# Substitutions in a minibinder against a single-stranded DNA-binding protein

The target is a single-stranded DNA-binding protein from an Actinomycetota bacterium, possibly just one domain of it.

Target sequence: MSRETLAKAATWAGKGEAMYVNNVILVGNLTSDPQLVENDNKVVNFRLAVNRWRKPPSESEGEEVKERTEFIDVECWGGQAENVNRSLQRGDRAIVAGQLKYERWNDAEGAPRSKVRIKAHAIGPSLEFQAIDR

The site is a set of strands and neighbouring loops, where arginines lie among polar and hydrophobic residues. The binder, 75 residues long, meets it with its first and second helices.

Starting binder sequence: HLSPEIKEIVDYLMYLAGRVQAAPDKSAPYVQHFLRQIKILADDILEDATPDEMQHPDSQKALRTADELAKKYLQ

The two are predicted to dock like this:
């Protein structure tokens, strides 16, 4: 194996780019009607109530596992945004697939703030508890 | 007054309560799911609210509503 062949393999292996993985799938209920904004680009925003349960970390083995409600912001763009606005309403259950977006800013007092939202690439009604009539 | 966090929980709980009350079949799976969410949201209030927020009329109404609906309809 020549030195040039080894150098090529090292160059490809040492390209320097880390793998980017950012996939989130959530199921929850809309806490608000979708808010469609129709400027140059269509975007819809809504908030999803996701229930997760957690085991208490203590030695209280006899206590029931507690569930909590997590409120997650979702945005969706383009034609799907319009379809969401026409199709879903507050209280509906939806499946959301997308990527996590981390936003940062400083508030009026200069304190750092951050927020996570989901940029959805696919949204569908969940049939877990209710059929869709045709 | 209520923090934005507790206000959000209370507002959504009361919305779901209205949906449960209006539903023609309380045994329908989606209605039972709303009832379970209402119960979890009530627990969120009990865990997260400050003492002042616990005394707020809207918090108390939400907790009473959740208890009444769960006792009456949750299977």
């Amino acid at each position: 194996m020549s030195r040039e062949t080894l150098a090529k393999a090292a160059t490809w292996a040492g390209k320097g780019e880390a793998m980017y993985v950012n996939n989130v799938i959530l199921v929850g209920n809309l806490t608000s009607d979708p808010q469609l904004v129709e400027n140059d680009n269509k975007v819809v925003n809504f908030r999803l109530a996701v229930n997760r349960w957690r085991k208490p970390p203590s030695e209280s083995e006899g206590e029931e596992v507690k569930e909590r409600t997590e409120f997650i912001d979702v945005e969706c763009w383009g034609g799907q945004a319009e379809n969401v606005n026409r199709s879903l309403q507050r209280g509906d259950r939806a499946i959301v697939a997308g990527q996590l977006k981390y936003e940062r800013w400083n508030d009026a007092e200069g304190a750092p703030r951050s927020k996570v939202r989901i940029k959805a690439h696919a949204i569908g009604p969940s049939l877990e508890f209710q059929a869709i009539d045709r | 007054h209520l923090s934005p966090e507790i206000k959000e929980i209370v507002d959504y709980l009361m919305y779901l309560a209205g949906r449960v009350q209006a539903a023609p079949d309380k045994s329908a799976p989606y209605v039972q799911h709303f009832l379970r969410q209402i119960k979890i949201l009530a627990d969120d209030i009990l865990e997260d609210a400050t003492p002042d927020e616990m005394q707020h009329p809207d918090s108390q109404k939400a907790l009473r509503t959740a208890d009444e609906l769960a006792k009456k309809y949750l299977q």

All structures and effects described here are model predictions, untested by experiment. Each mutant is built from, and compared with, the best design so far, called the baseline.

## Phenylalanine in place of Tyr15, glutamate in place of Asp52

Binder Tyr15, in helix 1, rests against target Arg90 and hydrogen-bonds to its backbone. Asp52, in helix 3, has no lasting contact with the target. The double mutant is thought to be better able to bind, and it becomes the baseline.

Phe15 lies against target Arg90 and Gly91 without the hydrogen bond, while binder Gln37 stops touching target Asn29. Glu52 stays off the interface. A less polar ring may suit this loop, but the two substitutions cannot be credited separately.

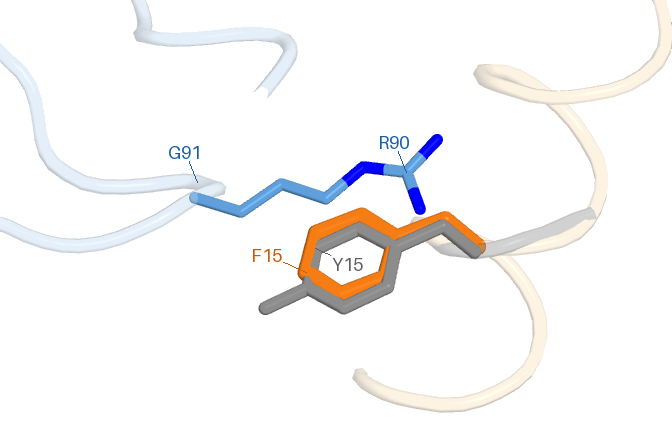
Phenylalanine (orange) in place of Tyr15 (gray), with target Arg90 and Gly91 (blue). Here and below, any dashes link polar atoms that lie close in one sampled model; some don't hold up in repeat predictions, and the text doesn't count them.

## Isoleucine in place of Glu8, methionine in place of Phe15

In helix 1, Glu8 lies against target Arg47 and Phe71, forming a salt bridge with the arginine. Phe15 covers target Arg90 and Gly91. When both substitutions are introduced into the baseline, predicted binding is weakened.

Ile8 touches only target Phe71, whereas Met15 keeps the ring's partners. The lost salt bridge is a plausible cause, although methionine and contact shifts elsewhere may contribute.

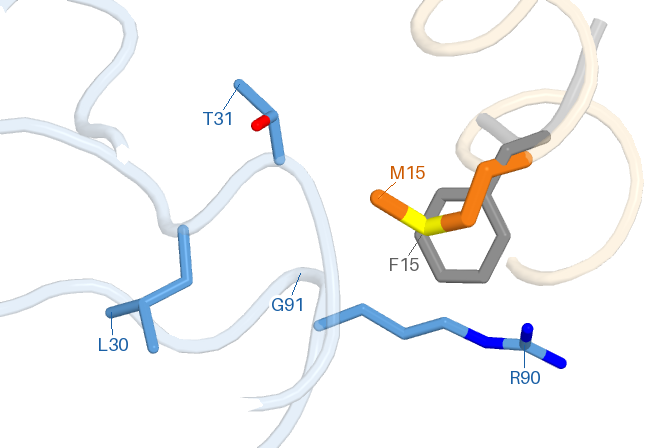
Methionine in place of Phe15, with target Leu30, Thr31, Arg90 and Gly91.

## Methionine in place of Pro29

Binder Pro29, in helix 2, sits against target Phe129. On this prediction, methionine would make binding no different, so proline stays.

Met29 meets the same ring, suggesting that either nonpolar side chain serves. Elsewhere, binder Glu47 gains salt bridges to target Arg54 and Arg68, and binder His33 no longer packs against target Arg93.

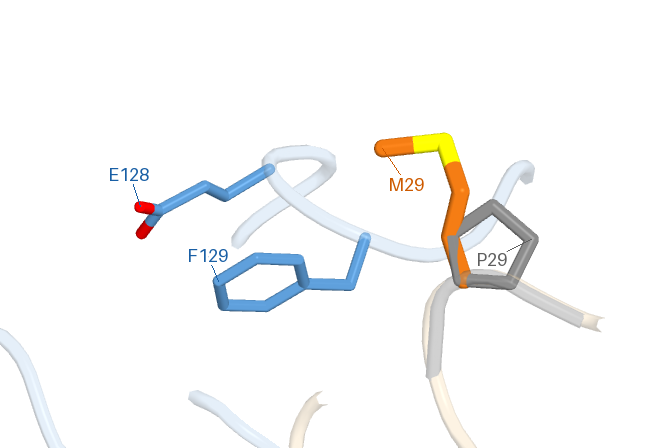
Methionine in place of Pro29, with target Glu128 and Phe129.

## Arginine in place of Glu8

Binder Glu8 pairs with target Arg47 and touches target Phe71. The arginine mutant is thought to be far less able to bind and is dropped.

Arg8 still reaches both residues, but puts a positive charge beside target Arg47. Turning an attraction into a repulsion probably explains the large loss.

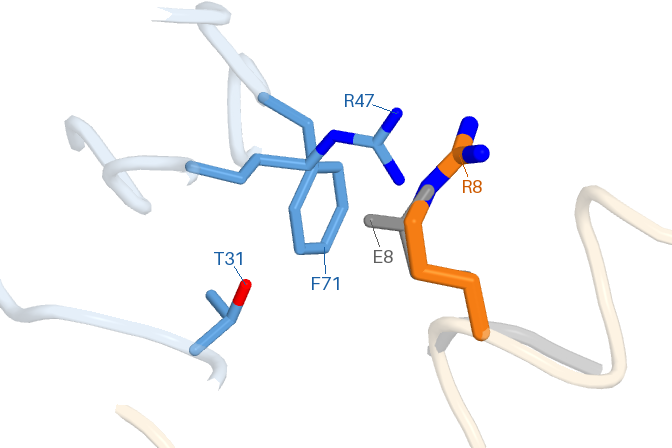
Arginine in place of Glu8, with target Thr31, Arg47 and Phe71.

## Tryptophan in place of Tyr12

Tyr12, in helix 1, lies over target Thr31 and Ala49. When tryptophan is introduced, predicted binding is improved, and this mutant becomes the baseline.

Trp12 keeps those contacts and extends to target Asn29, Leu30, Phe71 and Gly91. Target Asn29 now hydrogen-bonds to binder Gln37 instead of binder His33. The target's small alanine and glycine probably leave room for the larger ring system to settle and bury more surface.

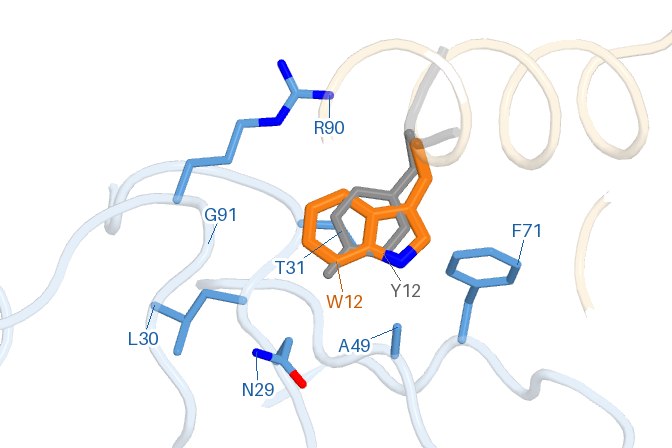
Tryptophan in place of Tyr12, with target Asn29, Leu30, Thr31, Ala49, Phe71, Arg90 and Gly91.

## Serine in place of Glu8

In the new baseline, Glu8 still forms a salt bridge with target Arg47 and leans on target Phe71. On this prediction, serine would make binding weaker, so it is not adopted.

Ser8 only grazes these residues. It is uncharged and probably too short to replace the glutamate's packing.

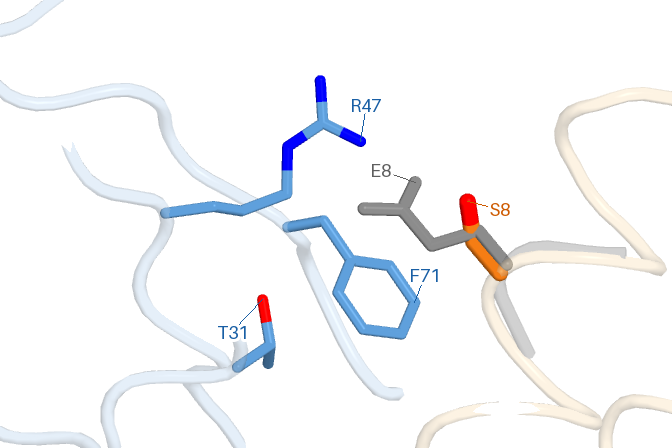
Serine in place of Glu8, with target Thr31, Arg47 and Phe71.

## Aspartate in place of Glu8, threonine in place of Pro29

Binder Glu8 engages target Arg47 and Phe71, and binder Pro29 meets target Phe129. Together, the substitutions are thought to leave the binder less able to bind.

Asp8 keeps the salt bridge and the contact with target Phe71, and Thr29 still touches target Phe129. The shorter acid no longer packs along target Arg47, so reach may matter as well as charge, though threonine could also be responsible.

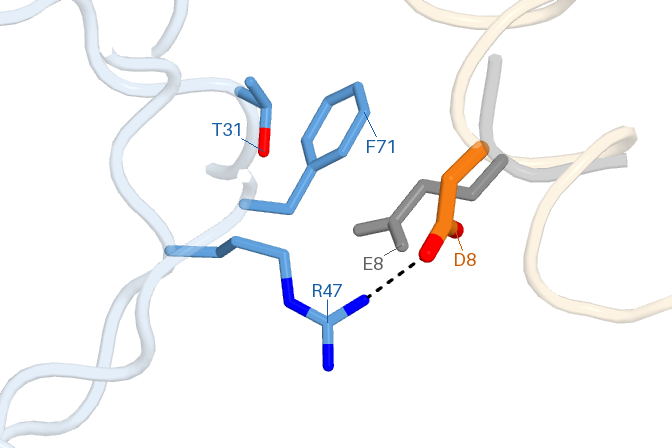
Aspartate in place of Glu8, with target Thr31, Arg47 and Phe71.

## Asparagine in place of His33

His33, in helix 2, hydrogen-bonds to target Arg93 and lies against both it and target Phe129. When asparagine is introduced, predicted binding is left essentially unchanged, and the baseline stands.

Asn33 retains only the phenylalanine contact, which suggests that the interactions with target Arg93 add little.

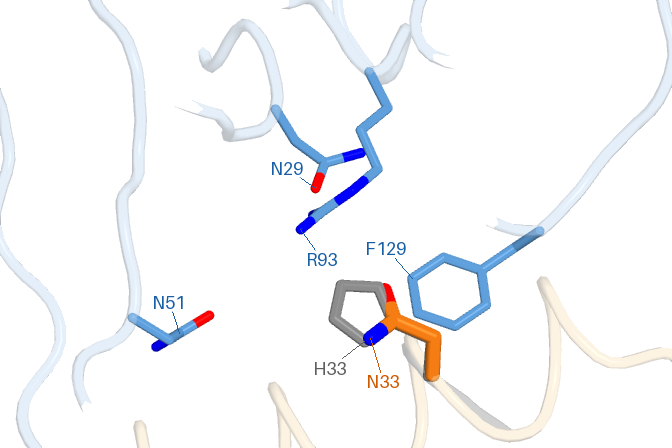
Asparagine in place of His33, with target Asn29, Asn51, Arg93 and Phe129.

## Aspartate in place of Glu8, phenylalanine in place of Gln37

Binder Glu8 contacts target Arg47 and Phe71, while Gln37, in helix 2, hydrogen-bonds to target Asn29. On this prediction, the pair of substitutions would make binding weaker.

Asp8 again keeps the salt bridge but loses packing against the arginine. Phe37 trades the hydrogen bond for packing against target Asn29, Ala49, Asn51 and Thr69. The shorter acid may be the cause, or the ring may cover polar groups without offering them partners.

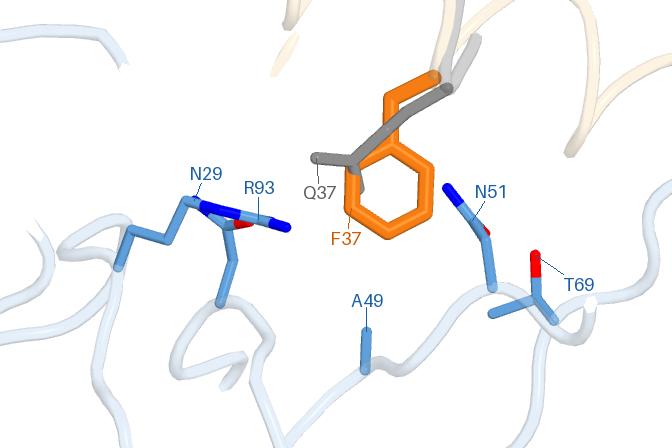
Phenylalanine in place of Gln37, with target Asn29, Ala49, Asn51, Thr69 and Arg93.

## Lysine in place of Phe34

Phe34, in helix 2, only brushes target Asn29 and Gly91. The lysine mutant is thought to be about as able to bind, and is not carried forward.

Lys34 finds no stable partner on the target. Binder Arg19 and Gln37 lose their hydrogen bonds to the target, and binder Pro29 parts from target Phe129, all apparently at little cost.

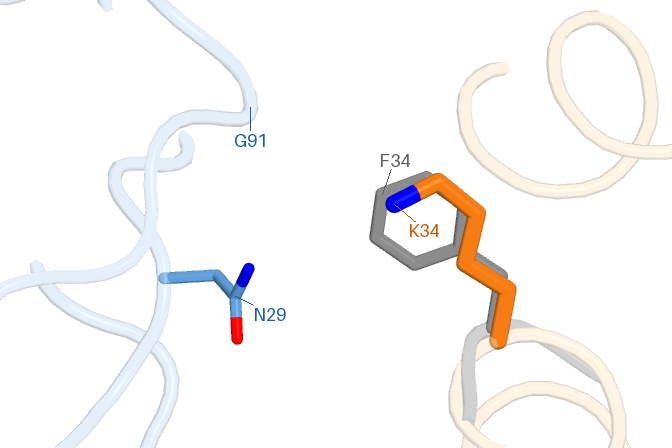
Lysine in place of Phe34, with target Asn29 and Gly91.

## Asparagine in place of Gln37

Binder Gln37 hydrogen-bonds to target Asn29. When the shorter amide is introduced, predicted binding stays about the same, so glutamine remains.

Asn37 bonds to target Asn51 instead, and binder His33 picks up target Asn29. This polar patch seems to allow alternative hydrogen-bond arrangements of similar value.

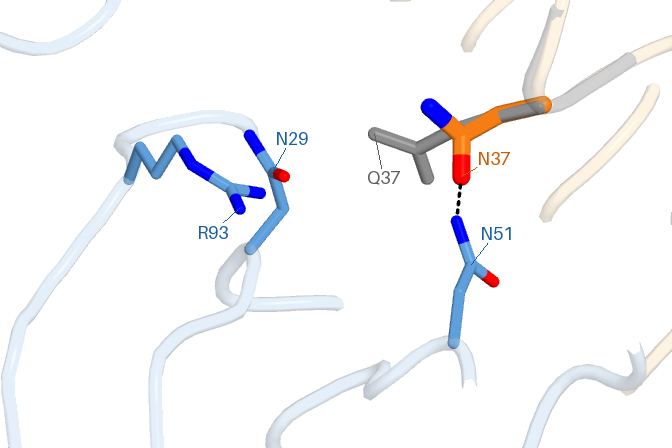
Asparagine in place of Gln37, with target Asn29, Asn51 and Arg93.

## Methionine in place of Phe15, tyrosine in place of Arg19

Binder Phe15 covers target Arg90 and Gly91. One helical turn along, Arg19 hydrogen-bonds to the backbone of target Arg90. On this prediction, the two substitutions would make binding much weaker.

Tyr19 preserves the backbone bond and touches target Gly91, but binder Met15 and Trp12 do not reach that glycine. Tyrosine may crowd its neighbours off the loop, or flexible methionine may replace the flat ring poorly. Neither effect is isolated.

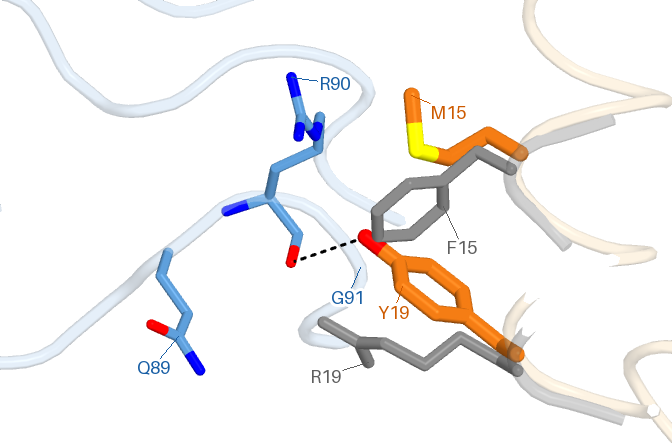
Tyrosine in place of Arg19 and methionine in place of Phe15, with target Gln89, Arg90 and Gly91.

## Glutamate in place of Ile9

Ile9, in helix 1, rests on target Phe71. Glutamate is thought to leave the binder just as able to bind, and the baseline is retained.

Glu9 touches the same ring, and binder Asp44 adds packing against target Arg68. The glutamate's methylene groups probably supply enough nonpolar contact.

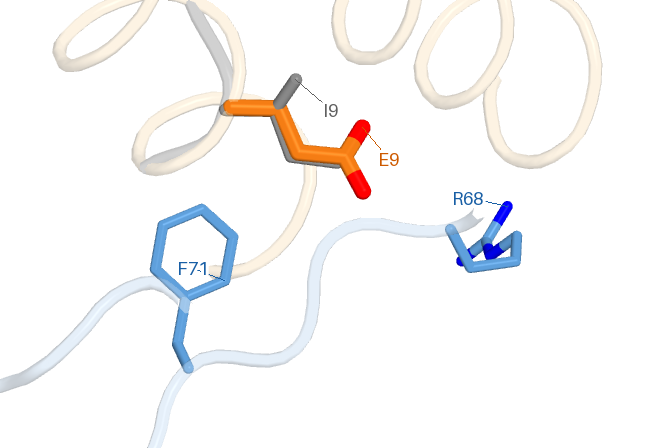
Glutamate in place of Ile9, with target Arg68 and Phe71.

## Arginine in place of Asp48

Asp48, in helix 2, forms a salt bridge with target Arg68. When arginine is introduced, predicted binding is essentially unaltered, so aspartate stays.

Arg48 lies against the like-charged target Arg68 and hydrogen-bonds to the backbone of target Thr69. Binder Asp44 also loses its bridge to target Arg68. The new contacts may compensate, or these salt bridges may simply contribute little.

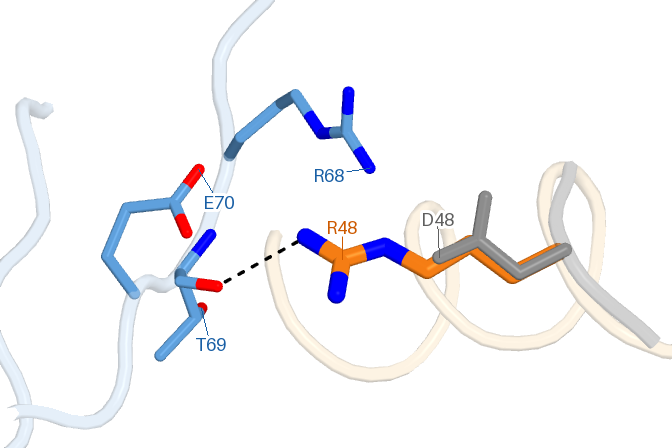
Arginine in place of Asp48, with target Arg68, Thr69 and Glu70.

## Glutamate in place of Ile9, isoleucine in place of Leu41

Binder Ile9 touches target Phe71, and Leu41, in helix 2, touches target Thr69. On this prediction, the pair would make binding no different, and neither substitution is kept.

Both new side chains retain those partners, and binder Asp44 again gains packing against target Arg68. These contacts appear to tolerate some change of shape.

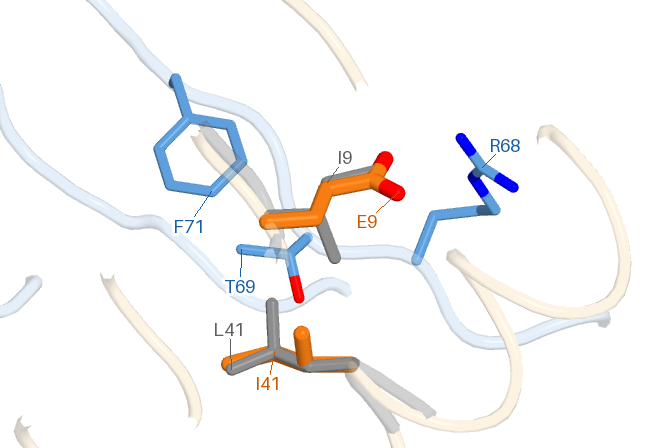
Isoleucine in place of Leu41 and glutamate in place of Ile9, with target Arg68, Thr69 and Phe71.

## Tryptophan in place of Arg19, methionine in place of Pro29

Binder Arg19 bonds to the backbone of target Arg90, and binder Pro29 meets target Phe129. This mutant is thought to be less able to bind.

Trp19 makes no lasting contact with the target, while Met29 keeps the proline's partner. Methionine alone was neutral in an earlier baseline, so tryptophan is the likelier cause. Its bulk may fit poorly here, since the Lys34 mutant loses the same backbone bond without a clear penalty.

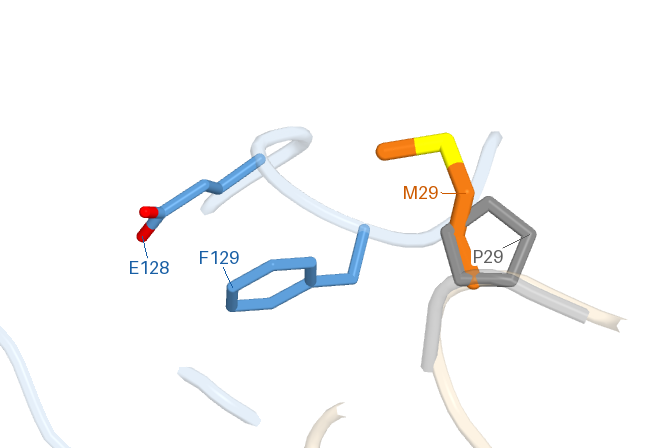
Methionine in place of Pro29, with target Glu128 and Phe129.

## Proline in place of Glu8, glutamate in place of Asp48

Binder Glu8 pairs with target Arg47 and touches target Phe71, while binder Asp48 pairs with target Arg68. When both substitutions are introduced, predicted binding is weakened.

Pro8 scarcely reaches the target. Glu48 keeps the salt bridge and adds packing, but binder Ile40 loses contact with target Glu67 and Arg68. Proline is the more plausible cause, as it removes the charge and can distort a helix.

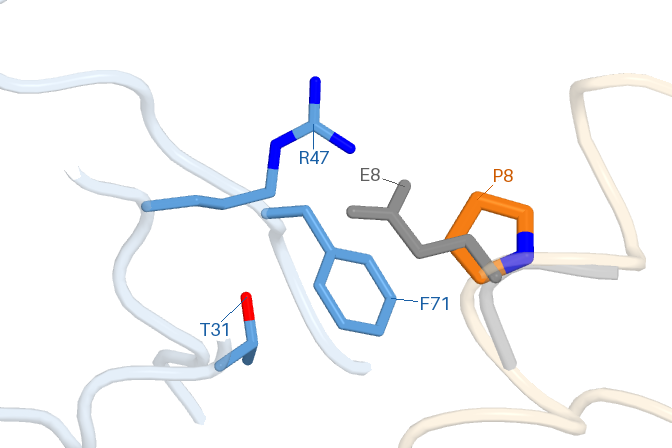
Proline in place of Glu8, with target Thr31, Arg47 and Phe71.

## Proline in place of Glu8, aspartate in place of Glu47

Binder Glu8 engages target Arg47 and Phe71. Binder Glu47, in helix 2, forms salt bridges with target Arg54 and Arg68. On this prediction, the substitutions would make binding weaker, and the baseline stands.

Pro8 again makes only glancing contact. Asp47 pairs with target Lys66 instead, and binder Asp44 loses its bridge to target Arg68. Proline is common to this mutant and the previous one, which points to position 8 without proving it.

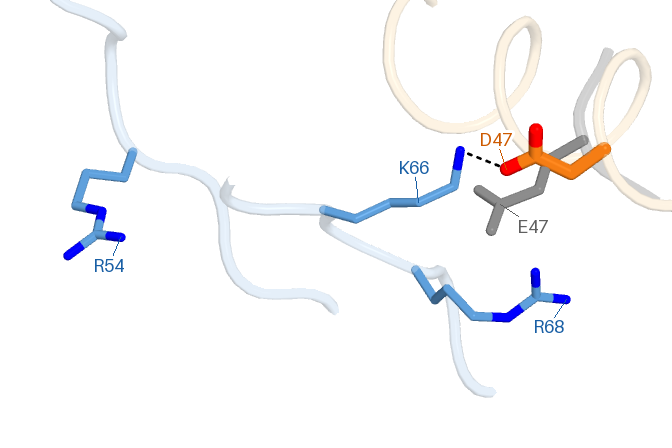
Aspartate in place of Glu47, with target Arg54, Lys66 and Arg68.

## The final design

The best design carries tryptophan in place of Tyr12, phenylalanine in place of Tyr15 and glutamate in place of Asp52. It is predicted to bind far better than the starting design, and its interface is modelled with confidence.

Final binder sequence: HLSPEIKEIVDWLMFLAGRVQAAPDKSAPYVQHFLRQIKILADDILEDATPEEMQHPDSQKALRTADELAKKYLQ

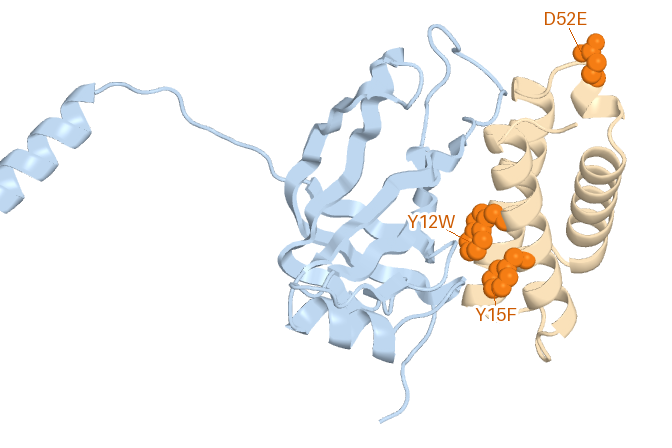
The final complex, with the target in pale blue, the binder in pale orange and side chains that differ from the start as orange spheres.

## What the target wants from a binder

The predictions favor an interface anchored by helix 1. At position 8 they favor glutamate, which both pairs with and packs along target Arg47. Every mutant lacking it fares worse, and arginine is especially costly. At position 12 they favor tryptophan, spanning the target surface from Phe71 to Gly91. Binder Phe15 and Arg19 are the best-supported combination against the loop at target Arg90, although neither position is varied alone.

Helix 2 appears more forgiving, with substitutions tolerated at positions 29, 33, 34, 37, 41 and 48, as at position 9 of helix 1. In the model, it offers nonpolar and aromatic side chains to target Phe129, an amide to target Asn29 and acids to target Arg68. Binder Tyr30, Ile40 and Asp44 also contact the target, but their importance is untested.

The predictions argue against a short or positive side chain at position 8. On the less direct evidence of double mutants, they also disfavor proline there, methionine at position 15 and large aromatic rings at position 19.